Client: The target is a fimbrial-type adhesion domain-containing protein from Pseudomonas. How does a minibinder cover a site where greasy and aromatic side chains lie among polar, partly acidic loops?

The target sequence is: MKKTLIALGLAVAASTAHALPDSDTILFTGKVNGNTCSIEIVDPYSGATLNPIVLPEAEASKLTGAIDKESTPLGFGISITAGTGCDPTGKKGVVSFAGKDGPAGTGDALHALHPGSAAGVALAIKDNTGAIIPWGAESKEYDLNDTGESNMLFYANLRSTAAVVTAGPVNATIPFVFDLK

The starting binder is: MKKINNYMLPAEKDDLTVFASVIESDDKGKLPEIFVIVFPDPSAPIEPEVEFEEEDGDLIAKITLKFKDEDGEEKELELEINLDKKELRFLN

The predicted pose of the binder on its target:
Amino acid sequence: MKKTLIALGLAVAASTAHALPDSDTILFTGKVNGNTCSIEIVDPYSGATLNPIVLPEAEASKLTGAIDKESTPLGFGISITAGTGCDPTGKKGVVSFAGKDGPAGTGDALHALHPGSAAGVALAIKDNTGAIIPWGAESKEYDLNDTGESNMLFYANLRSTAAVVTAGPVNATIPFVFDLK
Amino acid sequence: MKKINNYMLPAEKDDLTVFASVIESDDKGKLPEIFVIVFPDPSAPIEPEVEFEEEDGDLIAKITLKFKDEDGEEKELELEINLDKKELRFLN
Repeated sequence: MKKTLIALGLAVAASTAHALPDSDTILFTGKVNGNTCSIEIVDPYSGATLNPIVLPEAEASKLTGAIDKESTPLGFGISITAGTGCDPTGKKGVVSFAGKDGPAGTGDALHALHPGSAAGVALAIKDNTGAIIPWGAESKEYDLNDTGESNMLFYANLRSTAAVVTAGPVNATIPFVFDLK
Repeated sequence: MKKINNYMLPAEKDDLTVFASVIESDDKGKLPEIFVIVFPDPSAPIEPEVEFEEEDGDLIAKITLKFKDEDGEEKELELEINLDKKELRFLN
């Protein structure tokens, strides 16, 4: 009885065992350097937990034509919570991002997308003033609350790395490191 | 003890999107710090003008942005942030 379900169950189980995020997702994975601060990616407008991030839809035709053309930015926050092992008093927060597929673009400032993504673009990550935080570099210093939550604000968008941009999904994994300074 | 509240506000009109990053402090007499970005990117850096005023008990930031769009045409945007309601809107 139900031996035909073995083939269906195997196909479904194999598919679910390695479920990946939907296309057009950016997954941030965080590390805290030398402290035990609680870290969360948040929606900067509502404060709700947000990860992975999905960028606004971008048209390849609007990014084609020149290097350094950009898509619509998305704001995101990195929230830390003070507590046992996490004392921000008298210190600032810095964050560095290093996308797992390596740097891209002018000056190695951008984050390459996963293979199979749109070609001729890479991910830009910016501080709350709109300045690009280069791949692997520390952000500017962010002021933190001595107690409770502190929210550091950022932007992400696509930036063309070639004159011709080929449509495709936008997938990336972005390890980041938070440090108290 | 310093207490800082950071948030973002978006607004859209026609082909333009504006994002404001607001840094508020509970330090008496200190006005919020406001950073504005415009999309699509202007061809030259923006120099925003910000004036604060009170309307019906609310603190209001009036923001004027002068820039050149992607085609090099001069644009002037007038924006308003109601800092008590956390609302960003175009005035023009």

Consultant: It has to bury nonpolar surface without stranding groups that need hydrogen bonds. Target Leu153 and Tyr155 lie on strands, while Pro44, Glu70 through Pro73, and Asn128 lie in loops. The binder meets them mainly with three strands. All structures and outcomes here are computed, with no experimental check.

Client: The first trial changes binder phenylalanine 19 to glutamine and phenylalanine 39 to histidine. What happens?

Consultant: Phe19, on strand 2, rests against target Pro73 and Tyr155, and Phe39, on strand 3, covers target Glu70 through Pro73. Predicted affinity rises, and both mutations enter the running best. In a shifted pose, Gln19 hydrogen bonds to the backbone of target Pro73, and His39 to target Thr72 and its backbone. Satisfying the loop's polar groups probably helps, though neither mutation can be credited alone.

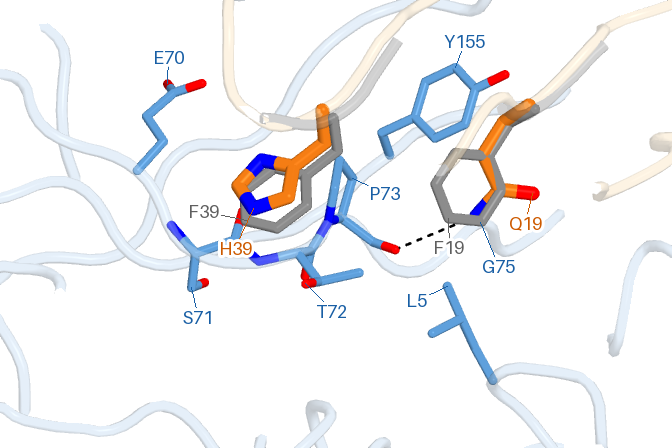
Phenylalanine 19 to glutamine and phenylalanine 39 to histidine, with old side chains gray, new ones orange, and target residues including Thr72, Pro73 and Tyr155 blue. Each close-up shows one of several predicted models, with close polar atoms joined by dashes; a bond that most other predictions lack is treated as absent in the text.

Client: What about serine 21 to aspartate with histidine 39 to aspartate?

Consultant: Binder Ser21, on strand 2, hydrogen bonds to target Asn128, while His39 holds the target's Thr72 loop. Predicted binding is far weaker, and no reliable pose emerges. Added negative charge near target Glu70 may contribute.

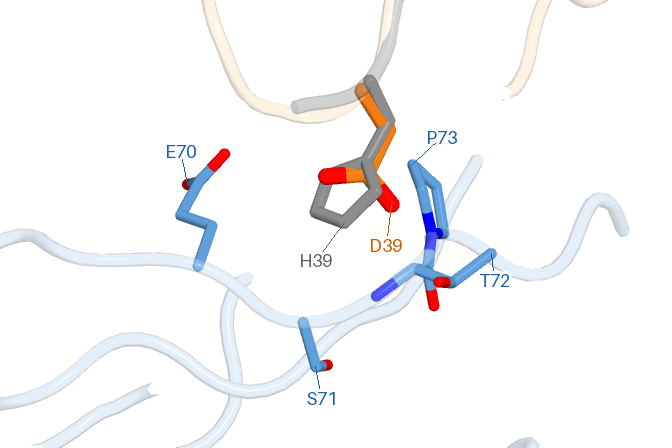
Histidine 39 to aspartate, overlaid on the earlier pose, beside target Glu70 through Pro73.

Client: And isoleucine 23 to histidine with histidine 39 to phenylalanine?

Consultant: Binder Ile23, on strand 2, only grazes target Asn128, and His39 bonds to target Thr72. This is a much poorer predicted binder, with no dependable placement. Phenylalanine cannot make histidine's hydrogen bonds, but the starting design accommodates it, so His23 may share the blame.

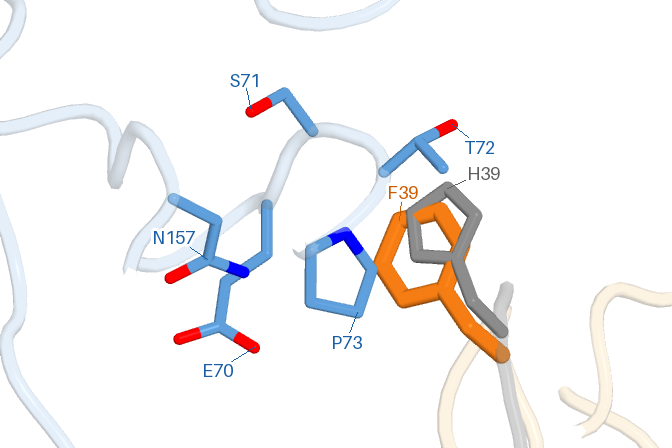
Histidine 39 to phenylalanine near target Glu70 through Pro73 and Asn157.

Client: On strand 1, how do tyrosine 7 to methionine and methionine 8 to glutamate fare?

Consultant: Binder Tyr7 brushes target Pro44 and Leu153, whereas Met8 nestles among target Pro44, Gly75, Leu153 and Tyr155. The pair is computed to be highly unfavorable, leaving the pose uncertain. Burying a carboxylate in that nonpolar patch is the likelier cause.

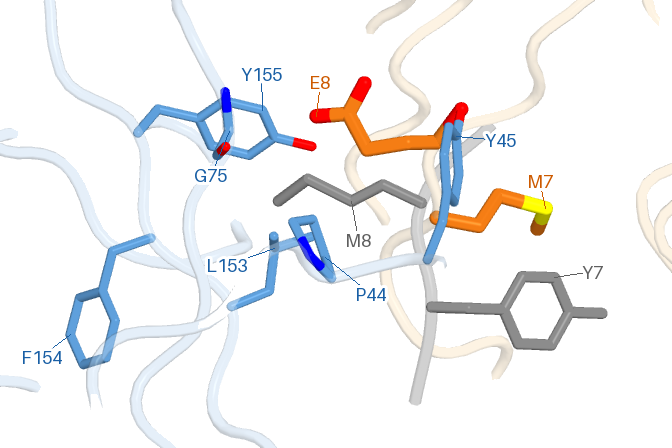
Tyrosine 7 to methionine and methionine 8 to glutamate near target Pro44, Leu153 and Tyr155.

Client: What does serine 21 to tyrosine do alone?

Consultant: It replaces the small hydroxyl partner of target Asn128. Predicted affinity falls sharply, and the binder cannot be placed with confidence. The ring may simply need more room than this position offers.

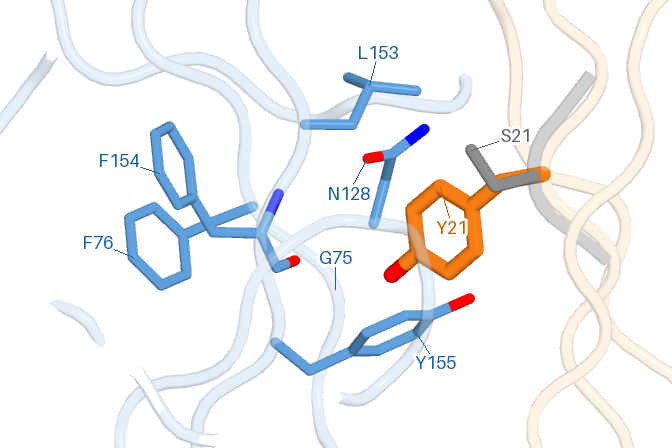
Serine 21 to tyrosine, overlaid on the earlier pose, near target Asn128, Leu153 and Tyr155.

Client: How about leucine 9 to tyrosine with glutamate 12 to lysine?

Consultant: Both sit on binder strand 1, where Leu9 skims target Tyr45 and Glu12 has no lasting contact. The trial is predicted to be very harmful. The new residues engage no more than the old, but the pose moves: binder Ser21 trades target Asn128 for Tyr155, and binder Lys2 gains backbone bonds to target Asp146. These contacts do not readily explain the loss.

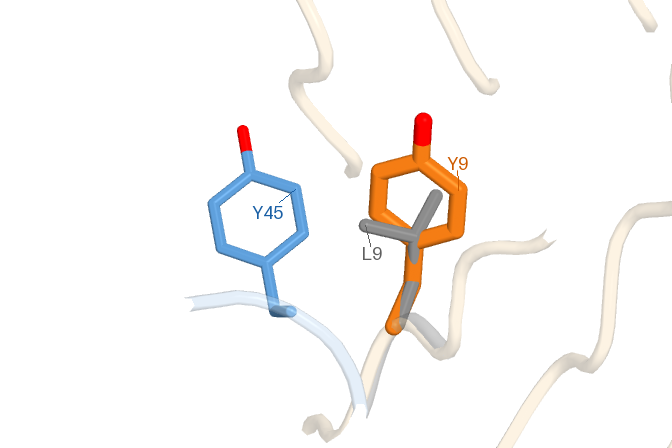
Leucine 9 to tyrosine beside target Tyr45.

Client: What follows from isoleucine 4 to valine and isoleucine 37 to valine?

Consultant: Binder Ile4, on strand 1, lies against target Asp143 and makes a backbone hydrogen bond to Asn145. Binder Ile37, on strand 3, spans target Pro73 and Tyr155. Predicted binding is much weaker. The pose shifts, and Val4 keeps its contacts while Val37 loses Pro73. That shorter reach may matter more than the salt bridge gained between binder Lys2 and target Asp143.

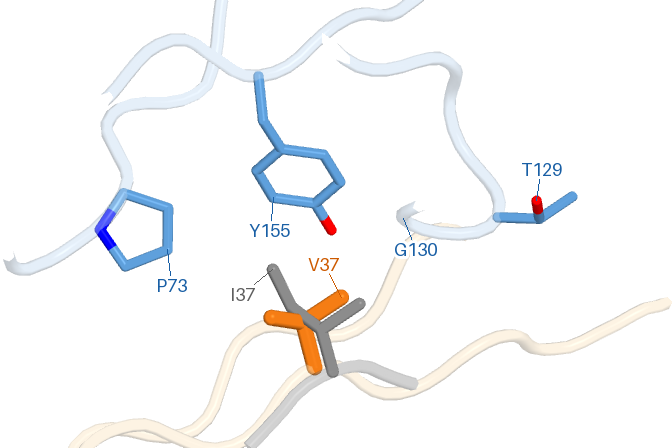
Isoleucine 37 to valine near target Pro73 and Tyr155.

Client: And isoleucine 4 to valine with asparagine 6 to glutamine?

Consultant: Binder Ile4 touches target Asp143, and Asn6, on the same strand, bonds to the backbone of target Asn151 and touches Leu153. Predicted affinity falls. Gln6 keeps those contacts and also bonds to Asp143's backbone, but the pose moves and Val4 loses its packing there. An extra hydrogen bond apparently need not improve the overall fit.

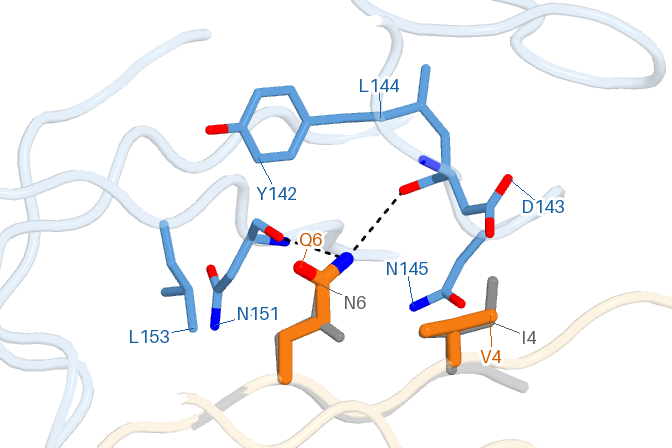
Isoleucine 4 to valine and asparagine 6 to glutamine near target Asp143, Asn145 and Asn151.

Client: What about methionine 8 to isoleucine?

Consultant: Binder Met8 occupies the patch of target Pro44, Gly75, Leu153 and Tyr155. The mutation is computed to be favorable and joins the running best. In an adjusted pose, Ile8 keeps that packing and pairs its backbone with Pro44's. Binder Asn6 gains a backbone bond to target Asn151, and binder Leu9 replaces Pro10 against target Tyr45. Beta-branched residues favor extended strands, so isoleucine plausibly aligns this one better.

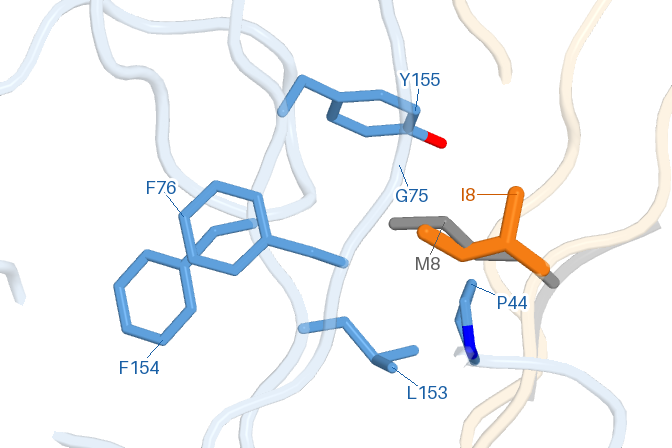
Methionine 8 to isoleucine among target Pro44, Gly75, Leu153 and Tyr155.

Client: How do lysine 2 to glycine and isoleucine 23 to proline fare?

Consultant: Binder Lys2, in a loop, has no persistent partner, and Ile23 lightly touches target Asn128 and Leu153. The result is a far poorer predicted binder without a trustworthy pose. Proline lacks a backbone hydrogen bond donor and may disrupt strand 2, though glycine's part is not separated.

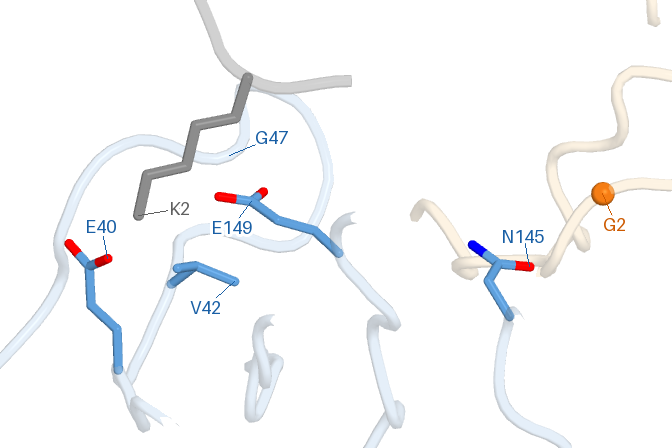
Lysine 2 to glycine, overlaid on the earlier pose, near target Glu40, Asn145 and Glu149.

Client: And glutamine 19 to isoleucine with isoleucine 37 to leucine?

Consultant: Binder Gln19 bonds to target Pro73's backbone, Ile37 leans on that proline, and both touch target Tyr155. Predicted affinity falls steeply. Both replacements contact Pro73 and Tyr155, but glutamine's hydrogen bond disappears, as do the recently gained backbone bonds of binder Asn6 and Ile8. Greasy contact alone seems an inadequate substitute.

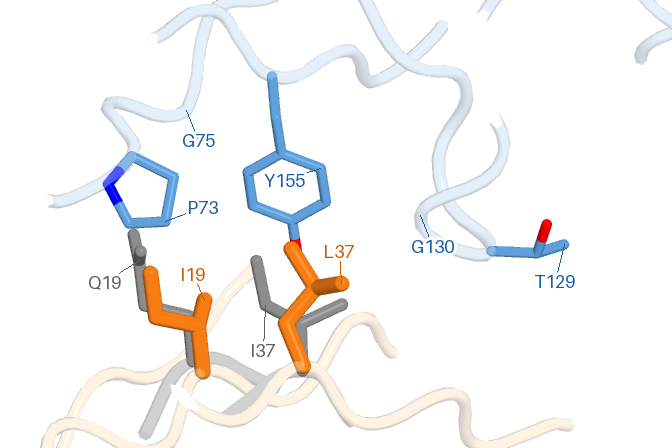
Glutamine 19 to isoleucine and isoleucine 37 to leucine near target Pro73 and Tyr155.

Client: What of asparagine 6 to serine with isoleucine 8 to tryptophan?

Consultant: These residues fasten binder strand 1 to target Asn151 and Pro44, and both touch target Leu153. The pair is computed to be strongly unfavorable, with no clear docking. Tryptophan probably overfills the patch, and serine may be too short to reach Asn151.

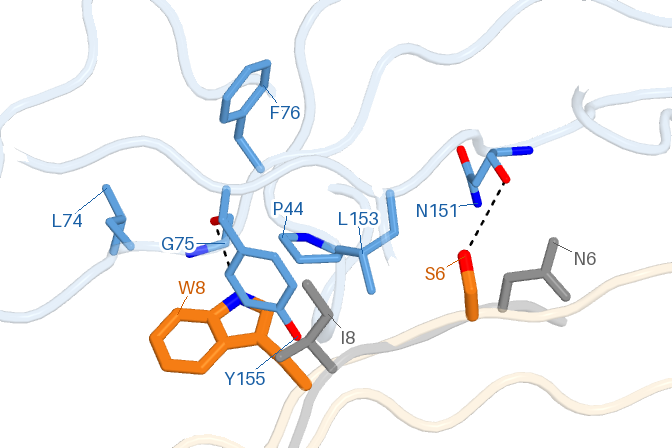
Asparagine 6 to serine and isoleucine 8 to tryptophan near target Pro44, Asn151 and Leu153.

Client: How about leucine 9 to tyrosine with valine 22 to leucine?

Consultant: Binder Leu9 now rests on target Tyr45, while Val22, on strand 2, grazes target Leu153. Predicted binding is far weaker. Both new residues make only glancing contact, and binder Asn6 and Ile8 again lose backbone bonds. Both trials containing Tyr9 fare badly, which suggests it unsettles strand 1, although neither isolates it.

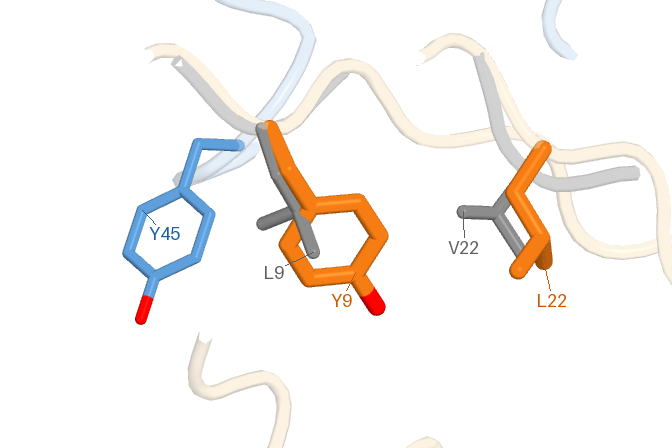
Leucine 9 to tyrosine and valine 22 to leucine, with target Tyr45.

Client: What does glutamine 19 to valine do alone?

Consultant: Binder Gln19 reaches target Pro73's backbone while lying against Tyr155. The mutation is predicted to be very harmful, and the pose becomes unreliable. Valine has neither the length nor the amide, so one or both probably matter.

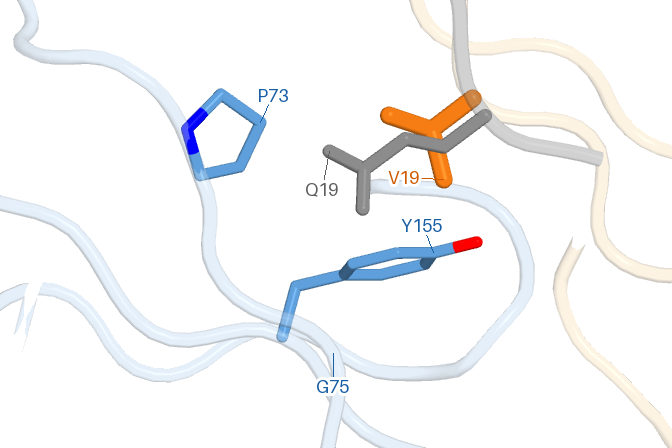
Glutamine 19 to valine near target Pro73, Gly75 and Tyr155.

Client: And isoleucine 8 to arginine with phenylalanine 35 to tyrosine?

Consultant: Binder Ile8 fills the patch around target Leu153, and Phe35, on strand 3, covers target Asn128 and Thr129. Predicted affinity falls greatly, with no convincing placement. As with glutamate, a charge at position 8 is the likely problem, but Tyr35 cannot be cleared.

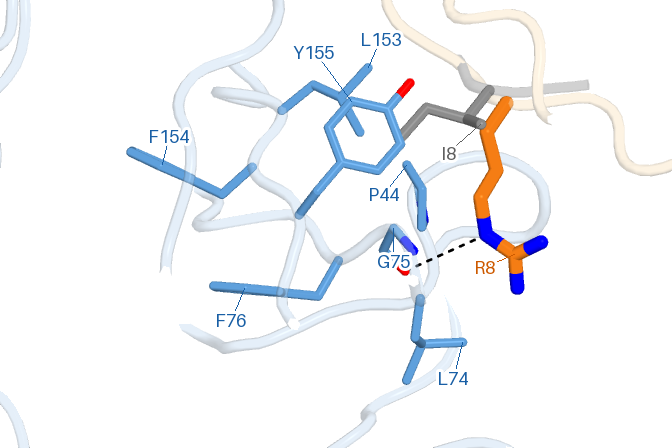
Isoleucine 8 to arginine among target Pro44, Gly75, Leu153 and Tyr155.

Client: What about phenylalanine 35 to histidine?

Consultant: This swaps the ring lying on target Asn128 and Thr129. It is predicted to be harmless, with no clear gain, so the running best stands. In a shifted pose, His35 retains only Thr129, and binder Ser21 gains a bond to Asn128. This polar loop seems to accept either ring.

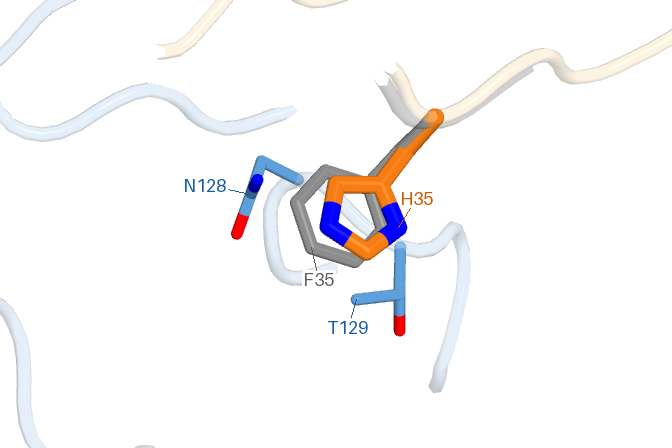
Phenylalanine 35 to histidine beside target Asn128 and Thr129.

Client: And methionine 1 to serine together with phenylalanine 35 to histidine?

Consultant: Binder Met1, in the terminal loop, has no stable contact, and Phe35 still covers target Asn128 and Thr129. This is a better predicted binder, and both mutations enter the running best. His35 touches both target residues, while Ser1 stays unengaged. The previous trial suggests that serine contributes, at least alongside His35, but the contacts do not show how.

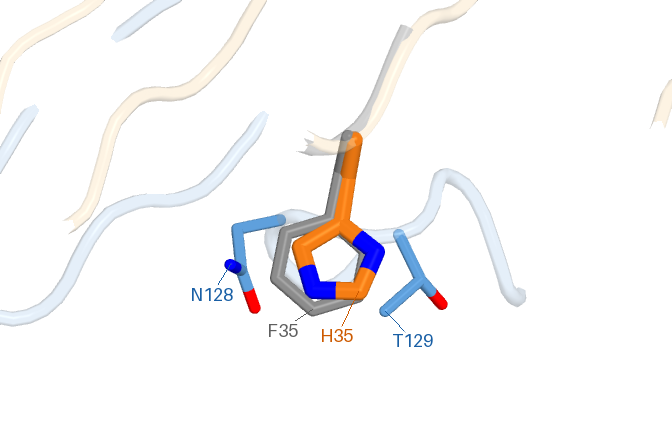
Phenylalanine 35 to histidine, with target Asn128 and Thr129 drawn.

Client: What does histidine 39 to aspartate do alone?

Consultant: Binder His39 now bonds to target Ser71's backbone and lies along Ser71 through Pro73. Predicted binding is much weaker. Asp39 bonds to target Thr72 but leaves Ser71, and binder His35 loses target Asn128. Reduced coverage and repulsion from target Glu70, already near binder Asp41, are plausible causes.

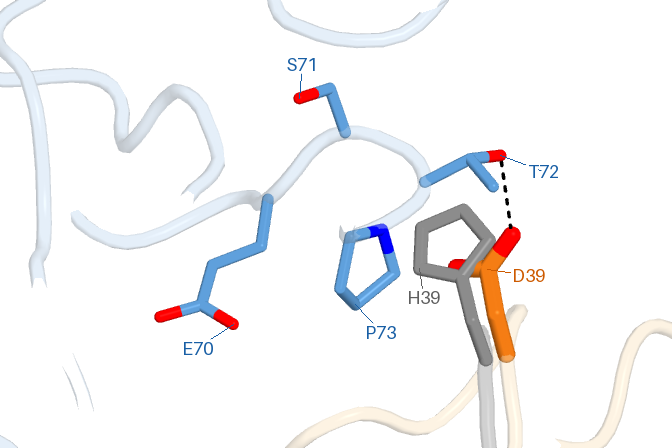
Histidine 39 to aspartate beside target Glu70 through Pro73.

Client: Which design is best overall?

Consultant: The one carrying Ser1, Ile8, Gln19, His35 and His39. It is a far better predicted binder than the start, with a confidently modelled interface.

Its sequence is: SKKINNYILPAEKDDLTVQASVIESDDKGKLPEIHVIVHPDPSAPIEPEVEFEEEDGDLIAKITLKFKDEDGEEKELELEINLDKKELRFLN

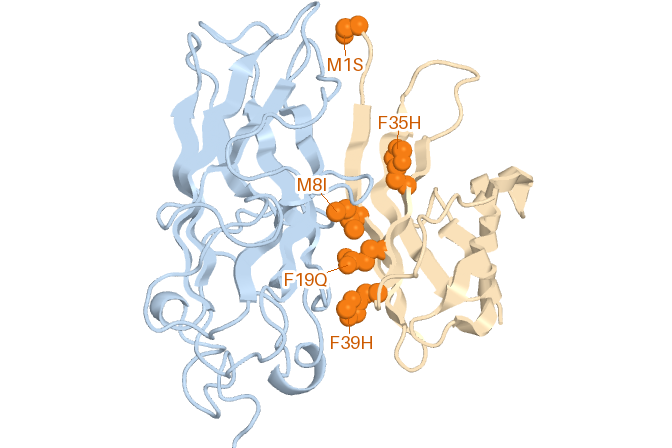
The final complex, with the target pale blue, the binder pale orange, and side chains that differ from the start as orange spheres.

Client: So what does this target want from a binder?

Consultant: The predictions favor a first strand held by backbone hydrogen bonds, from binder Ile4, Asn6 and Ile8 to target Asn145, Asn151 and Pro44. Position 8 does best with a medium, branched, nonpolar side chain, next to a leucine on target Tyr45. Around target Pro73 and Tyr155, they favor packing from binder Ile37, combined with Gln19 and His39, polar residues long enough to reach the loop's backbone. A small serine at binder position 21 suits target Asn128, and position 35 accepts histidine or phenylalanine.

They disfavor valine at 19, tyrosine at 21 and aspartate at 39. Paired mutations also caution, less directly, against charge or great bulk at 8, tyrosine at 9, proline in strand 2 and reshaping Ile37.